# Mutations in a nanobody designed against an Fe-S cluster protector protein

The target is an Fe-S cluster protector protein from Nitrospirales, or possibly one domain of it. The site comprises loops near both ends of the chain and a short helical stretch. No binding was measured for this document; every structure and effect is a prediction.

Target sequence: MAMELCSKCGKPGEPVEEPLYMGKIEPLIKANVCLPCWTEWTNMRVMVINELRLNLGDPSGREQLKQQMWTFLNLPKDE

Starting binder, a 118-residue nanobody: QVQLVESGGGLVQAGGSLRLSCAASGSTSRINKEGWYRQAPGKERELVAAINVRVGNIYYADSVKGRFTISRDNAKNTVYLQMNSLKPEDTAVYYCAATLIYSPERYWGQGTQVTVSS

This is the structural model for those sequences.
Amino acid sequence: MAMELCSKCGKPGEPVEEPLYMGKIEPLIKANVCLPCWTEWTNMRVMVINELRLNLGDPSGREQLKQQMWTFLNLPKDE
Amino acid sequence: QVQLVESGGGLVQAGGSLRLSCAASGSTSRINKEGWYRQAPGKERELVAAINVRVGNIYYADSVKGRFTISRDNAKNTVYLQMNSLKPEDTAVYYCAATLIYSPERYWGQGTQVTVSS
Repeated sequence: MAMELCSKCGKPGEPVEEPLYMGKIEPLIKANVCLPCWTEWTNMRVMVINELRLNLGDPSGREQLKQQMWTFLNLPKDE
Repeated sequence: QVQLVESGGGLVQAGGSLRLSCAASGSTSRINKEGWYRQAPGKERELVAAINVRVGNIYYADSVKGRFTISRDNAKNTVYLQMNSLKPEDTAVYYCAATLIYSPERYWGQGTQVTVSS
């Protein structure tokens, strides 16, 4: 059954069913983001890493990437 | 554990209006999305309108755009569907649904009948 309202595009969409290996935030992504918008993020992610020259071996680089993802996908904030 | 109770259905002439209400109780602070679905006899349940309580976006099915308005009273944990310019094809059982922030599973109300006569 399609999700009724993707946080990014604001439309119903196909859910993300494959494992994402995102740890504690994976349920949040799957509850809020449709597959097309997740795909858009995976493409944007490559550009973000290259443009900002992120070092993903470094915690600050990983945190910056996470913040870009959160903003791009319009994910709800943690309480 | 969220309970949803719909009200406001009934019989109305074509061109008329109805306002549906869906009151939520239980773990309401974790509600992420709420919406209205409808199911006509012999048809599949379809999404009519939805609201994301936390991020604020709203969706309407093309068949109801411009005629239906979804809104929410956060203090009462109640979502509304204002249905204007009703048509016989809007006849259906209308269901309220909600999801929580970390789960795609839906909680459903019992449904309320809307009948639009010509």

Numbering is sequential along each chain and follows no antibody scheme. In the starting model, the binder's CDR1 hydrogen-bonded to target Leu5, Ala31 and Asn32. CDR2 bridged the two terminal loops, while CDR3 reached the N-terminus, Leu28, Pro76 and Asp78. Each variant was built on and compared with the baseline, the best design up to that point. All mutations were in the binder.

## 1. Position 104

The predicted consequence of glutamate in place of Pro104, in CDR3, was strengthened binding. Proline had only grazed target Ala31, whereas glutamate lay against target Lys30. A longer, acidic side chain plausibly suits a lysine neighbour, although no salt bridge was seen. Binder Asn57 lost contact with target Gly10. Glu104 entered the baseline.

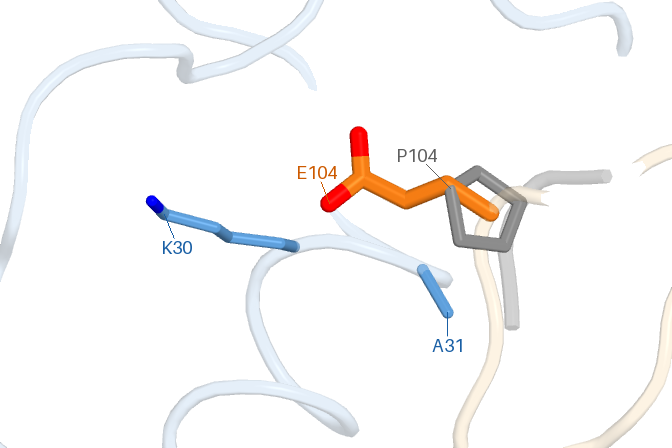
Glutamate in place of Pro104 near target Lys30 and Ala31, with the old side chain gray, the new one orange and target residues blue. Dashes in these pictures mark polar contacts in a single prediction; the text goes by what most predictions agree on, which may be fewer bonds.

## 2. Position 101

Modelled binding of the target deteriorated with valine in place of Ile101, in CDR3. Isoleucine had rested against target Leu28 and Pro76, while valine, one carbon smaller, only brushed Pro27, Leu28, Ala31 and Asn32. Binder Tyr102 also stopped packing against target Asp78. In this background, the smaller residue apparently gave up nonpolar contact without compensation. The baseline was unchanged.

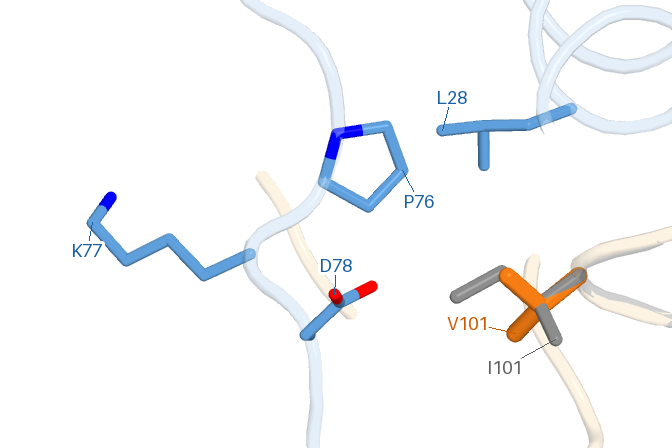
Valine in place of Ile101, with target Leu28, Pro76, Lys77 and Asp78.

## 3. Position 58

In silico, affinity declined sharply with valine in place of Ile58, in CDR2. Neither residue made more than glancing contact, isoleucine with target Gly10 and valine with Leu5 and Gly10. Binder Asn52 gained packing against target Leu5, but binder Asn57 lost its hydrogen bonds to the backbone of target Cys6 and Ser7. This suggested an indirect effect on how CDR2 was seated. Ile58 was retained.

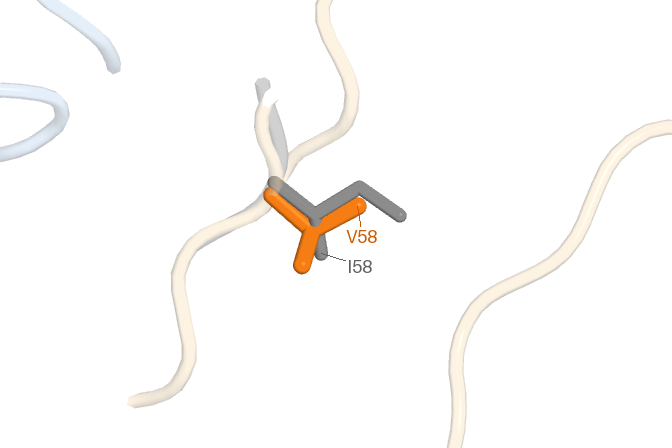
Valine in place of Ile58, with no target residue close enough to be drawn.

## 4. Position 102

Here serine in place of Tyr102, in CDR3, raised predicted binding. Tyrosine had contacted target Pro27, Leu28 and Asp78, donating a hydrogen bond to the last. Serine kept only the contacts with Pro27 and Leu28, and binder Lys33 stopped packing against target Leu5. These losses did not explain the gain, though a small residue may be easier to accommodate beside the helix. Ser102 was carried forward.

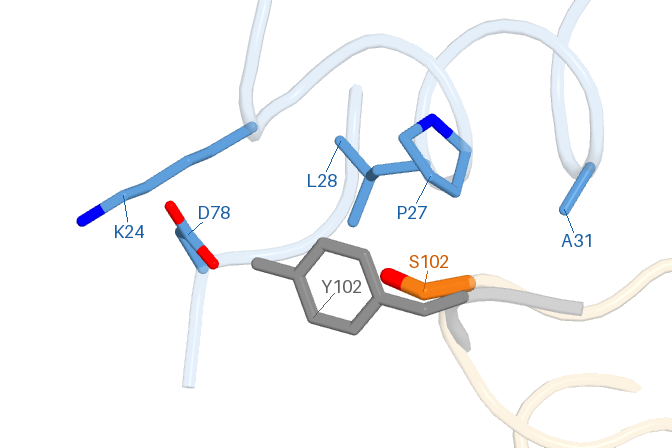
Serine in place of Tyr102, with target Lys24, Pro27, Leu28, Ala31 and Asp78.

## 5. Position 57

With leucine in place of Asn57, in CDR2, computed binding improved. Asparagine had touched target Leu5 and hydrogen-bonded to the backbone of Ser7. Leucine cannot form that bond, but it lay across Leu5, Ser7 and Gly10. The broader nonpolar cover seemingly outweighed both this loss and that of the bond between binder Lys33 and the target Leu5 backbone. Leu57 joined the baseline.

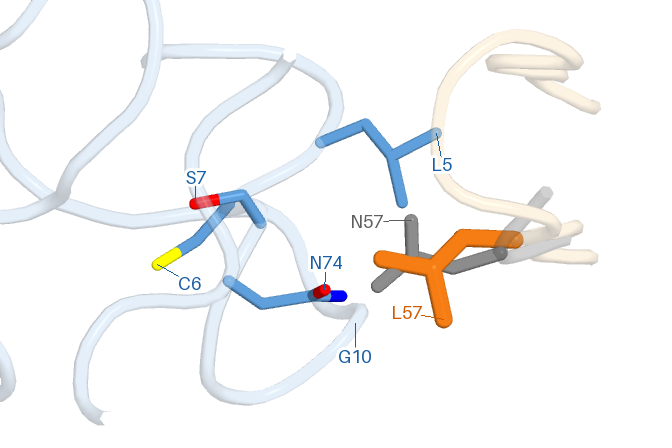
Leucine in place of Asn57, with target Leu5, Cys6, Ser7, Gly10 and Asn74.

## 6. Positions 52 and 57

The expected consequence of valine in place of Asn52 and tyrosine in place of Leu57 was greatly weakened binding. In the baseline, these CDR2 residues both faced target Leu5: Asn52 lightly touched it and Asn32, while Leu57 covered it along with Ser7 and Gly10. The variant could not be placed reliably on the target. Crowding by the ring or loss of the polar amide might have been responsible, but the two were not separated. Neither mutation was kept.

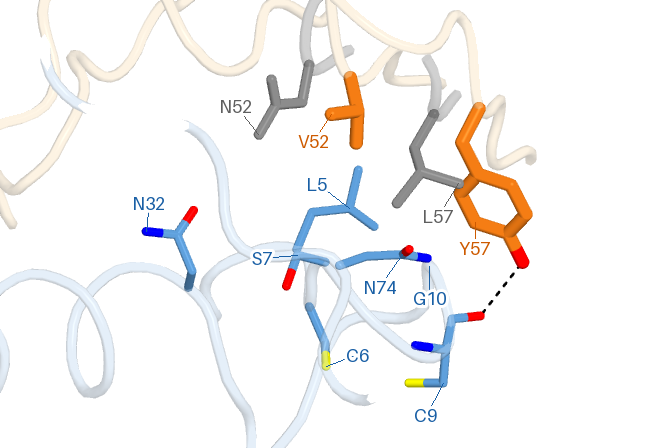
Valine in place of Asn52 and tyrosine in place of Leu57, with target Leu5, Cys6, Ser7, Gly10 and Asn32 among the residues drawn.

## 7. Position 54

Predicted binding of the target deteriorated after valine was put in place of Arg54, in CDR2. Both residues contacted target Pro76, so the visible losses lay elsewhere. Binder Val55 left target Asn74, and binder Ile101 left target Leu28 and Pro76. The long arginine may have helped position the C-terminal loop for its neighbours. Arg54 stayed.

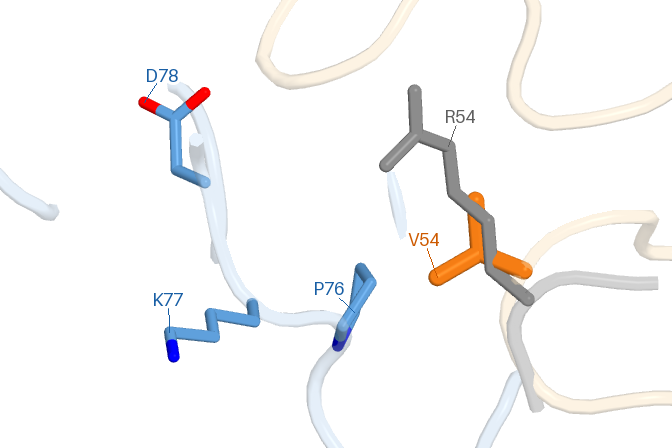
Valine in place of Arg54, with target Pro76, Lys77 and Asp78.

## 8. Positions 103 and 104

In silico, the variant with proline in place of Ser103 and alanine in place of Glu104 declined steeply in affinity. In CDR3, serine's faint contacts with target Pro27 and Ala31 disappeared, and alanine merely skimmed Ala31 where glutamate had reached Lys30.

Binder Lys33 regained its bond to the target Leu5 backbone but lost a salt bridge to Glu4. Binder Leu47 and Ala50 also separated from target Pro12 and Glu4, respectively. A stiffer loop or the missing glutamate could have shifted the binder, and both mutations were discarded.

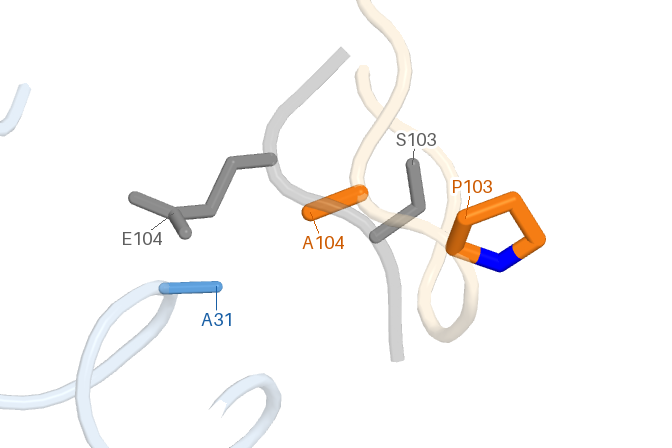
Proline in place of Ser103 and alanine in place of Glu104 near target Ala31, with the old binder laid onto the new pose.

## 9. Positions 53 and 101

Here isoleucine in place of Val53 and valine in place of Ile101 together raised modelled binding. Position 53, in CDR2, had no persistent target contact with either residue. Val101 gave up isoleucine's contact with target Leu28 but kept Pro76, added Asp78 and formed a backbone hydrogen bond to target Asn32. In CDR1, binder Arg30 gained a bond to the target Glu79 backbone.

Valine alone had fared worse in variant 2, before Ser102 and Leu57 were present. The difference could reflect that background or Ile53, so neither new mutation could be credited separately. Both entered the baseline.

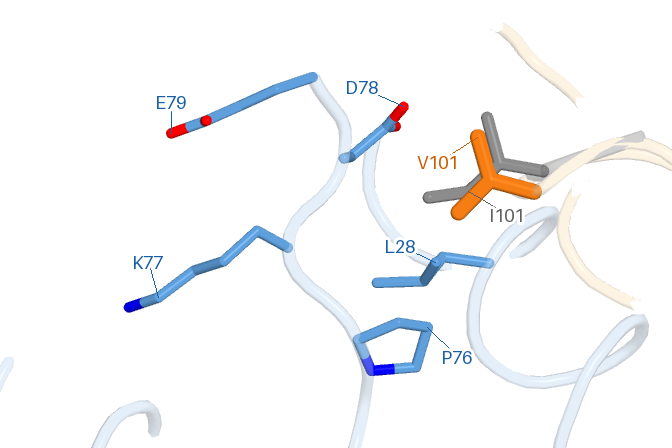
Valine in place of Ile101, with target Leu28, Pro76, Lys77, Asp78 and Glu79.

## 10. Position 55

With tyrosine in place of Val55, in CDR2, predicted binding weakened markedly. Valine had sat against target Asn74 and Pro76, whereas the variant yielded no dependable arrangement of the complex. The aromatic ring was probably too large for this spot on the C-terminal loop. Val55 was retained.

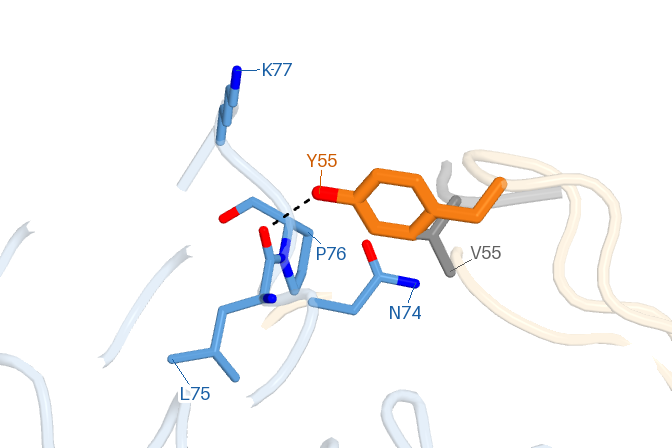
Tyrosine in place of Val55, with target Asn74, Leu75, Pro76 and Lys77.

## 11. Position 59

The computed consequence of aspartate in place of Tyr59, in CDR2, was much weaker binding. Tyrosine had lain against target Pro12, a favourable type of ring-to-ring contact. With aspartate, the binder's placement became uncertain. A short, charged side chain would be a poor substitute over proline and might also be repelled by nearby target Glu4. The baseline stood.

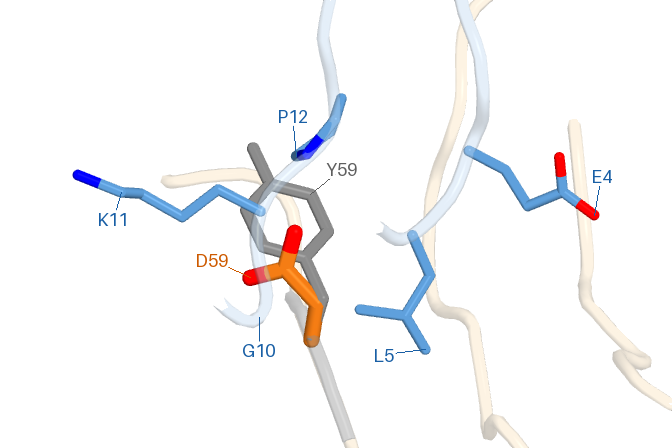
Aspartate in place of Tyr59, laid onto the earlier design's pose, with target Glu4, Leu5, Gly10, Lys11 and Pro12.

## 12. Position 101

Modelled binding of the target deteriorated greatly with phenylalanine in place of Val101. The ring added target Leu28 and Lys77 to valine's contacts with Pro76 and Asp78, but the backbone bond to target Asn32 was lost. Binder Arg30 lost its salt bridge to target Asp78 and its bond to Glu79, and binder Val55 left target Asn74. The extra bulk appeared to displace the C-terminal loop from its other partners. Val101 remained.

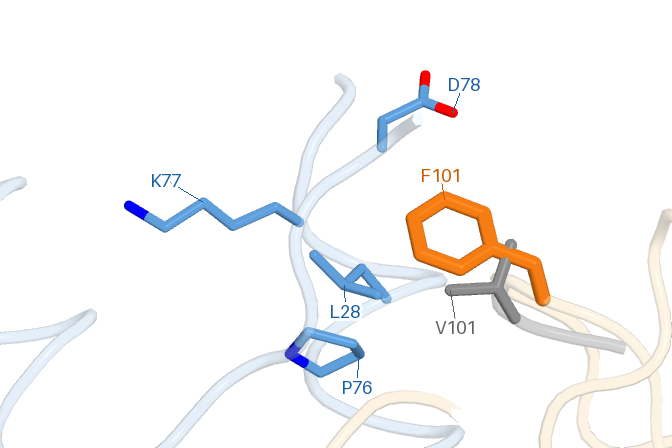
Phenylalanine in place of Val101, with target Leu28, Pro76, Lys77 and Asp78.

## 13. Positions 102 and 103

In silico, affinity fell far below the baseline with valine in place of Ser102 and leucine in place of Ser103. In the baseline, Ser102 contacted target Pro27 and by now hydrogen-bonded to Asp78, while Ser103 grazed Pro27 and Ala31. No trustworthy pose emerged for the variant. The pair removed hydroxyls and added bulk beside the helix, either of which could have mattered. Both serines were kept.

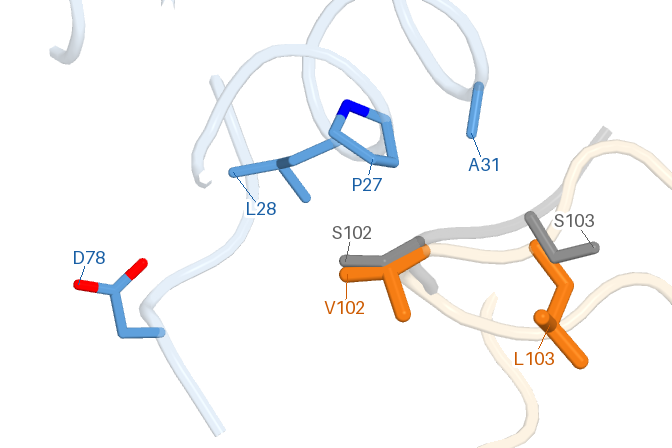
Valine in place of Ser102 and leucine in place of Ser103, with target Pro27, Leu28, Ala31 and Asp78.

## 14. Positions 54 and 55

Here lysine in place of Arg54 and leucine in place of Val55 lowered predicted binding substantially. Arginine had lain against target Pro76 and hydrogen-bonded to the Lys77 backbone; lysine only brushed these residues and Glu79. Leucine kept valine's contacts with target Asn74 and Pro76 and added Ser7. Binder Arg30 lost its bond to target Glu79, and binder Ser102 left target Pro27. Conserving charge and hydrophobicity was apparently insufficient, although the individual effects were unresolved. The pair was dropped.

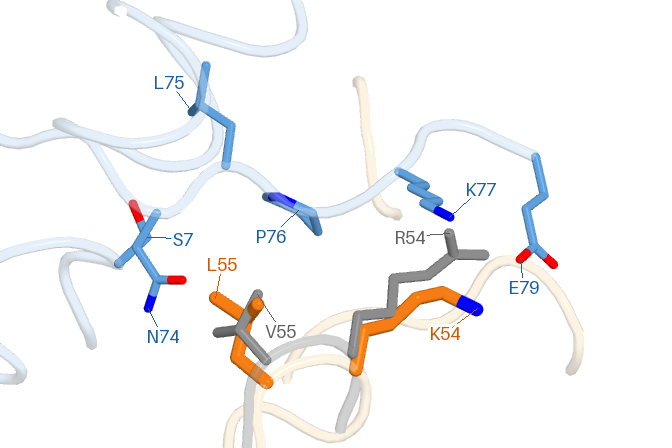
Lysine in place of Arg54 and leucine in place of Val55, with target Ser7, Asn74, Leu75, Pro76, Lys77 and Glu79.

## 15. Positions 29 and 59

With glycine in place of Ser29 and lysine in place of Tyr59, expected binding weakened severely. Ser29, in CDR1, had made no lasting target contact, while Tyr59 had covered target Pro12. The variant had no well-defined pose. Loss of the ring was a plausible cause, given variant 11, but added flexibility from glycine could not be excluded. Neither mutation was adopted.

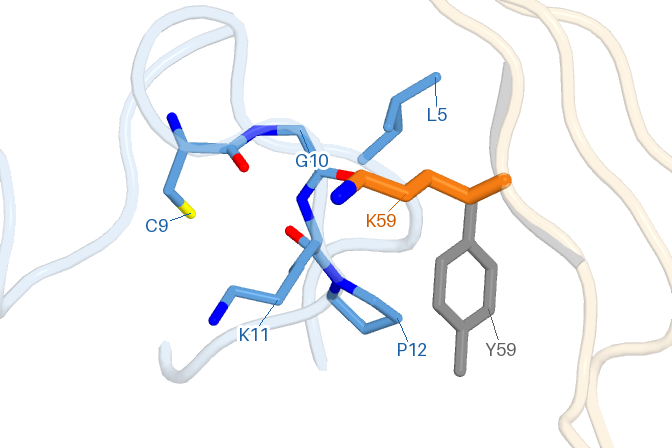
Lysine in place of Tyr59, laid onto the earlier design's pose, with target Leu5, Cys9, Gly10, Lys11 and Pro12.

## 16. Position 50

The predicted consequence of arginine in place of Ala50, in CDR2, was sharply weakened binding. Arginine kept alanine's contacts with target Glu4 and Leu5 and formed a salt bridge to Glu4. Binder Tyr37 also gained a hydrogen bond to Glu4, and binder Glu104 reached target Ala31. However, binder Lys33 lost its packing and salt bridge with Glu4, and binder Arg30 lost its bond to target Glu79. The new charge seemed to displace an existing partner rather than supplement it. Ala50 stayed.

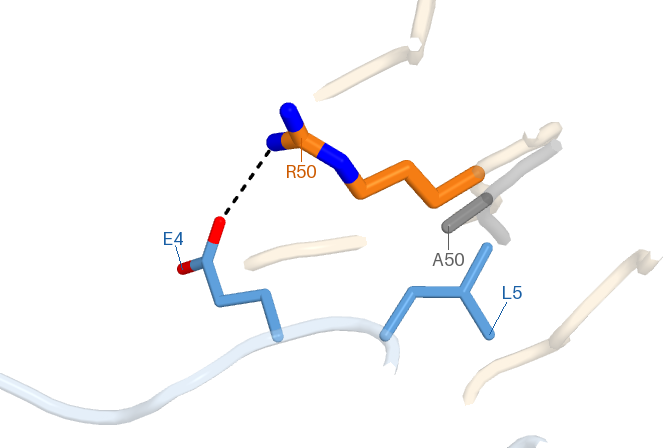
Arginine in place of Ala50, with target Glu4 and Leu5.

## 17. Position 102

Computed binding of the target deteriorated greatly with tyrosine in place of Ser102, a return to the starting residue. Tyrosine preserved serine's contact with target Pro27 and hydrogen bond to Asp78, and added Leu28. Yet binder Arg30 lost its links to target Asp78 and Glu79, and binder Arg54 lost its bond to the target Lys77 backbone. The ring may have pushed the C-terminal loop away from both arginines. As in variant 4, serine was preferred, and it was retained.

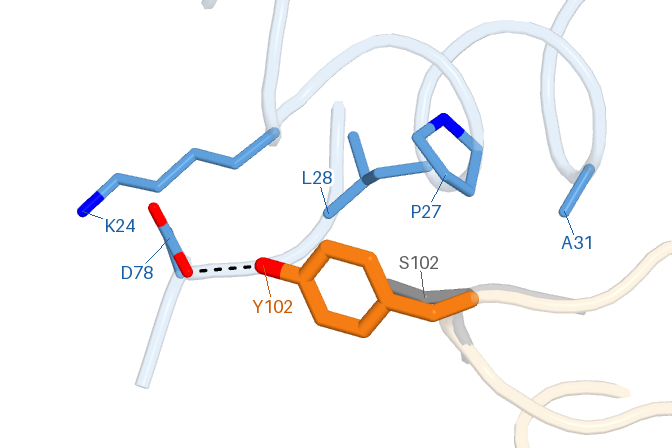
Tyrosine in place of Ser102, with target Lys24, Pro27, Leu28, Ala31 and Asp78.

## Final design and interface requirements

Variant 9 was the best design overall, carrying Ile53, Leu57, Val101, Ser102 and Glu104. Its predicted binding far exceeded that of the starting design, and its interface was modelled with confidence.

Final sequence: QVQLVESGGGLVQAGGSLRLSCAASGSTSRINKEGWYRQAPGKERELVAAINIRVGLIYYADSVKGRFTISRDNAKNTVYLQMNSLKPEDTAVYYCAATLVSSEERYWGQGTQVTVSS

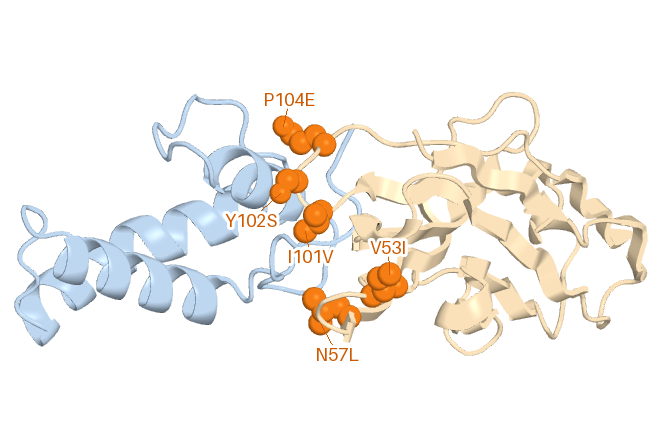
The final complex, with the target pale blue, the binder pale orange and side chains that differ from the start as orange spheres.

Along the target's N-terminal loop, the predictions favoured binder Leu57 over target Leu5 and Ser7, Tyr59 over Pro12, and a small residue at position 50. Target Glu4 was already served by binder Lys33, Thr99 and Arg106, though these were never varied. Near the helix, the models favoured binder Glu104 beside target Lys30 and a small, polar Ser102 between Pro27 and Asp78.

At the C-terminal loop, they favoured compact aliphatic residues at binder positions 55 and 101, with Val101 succeeding only alongside other mutations. Binder Arg54 and the unvaried Arg30 supplied polar links to target Lys77, Asp78 and Glu79.

The predictions argued against aromatic bulk at binder positions 55, 101 and 102, charge in place of Tyr59, arginine at position 50, and shortening Arg54 or Ile58 to valine. Added contacts at a mutated residue tended not to help when they came at the cost of the surrounding polar network.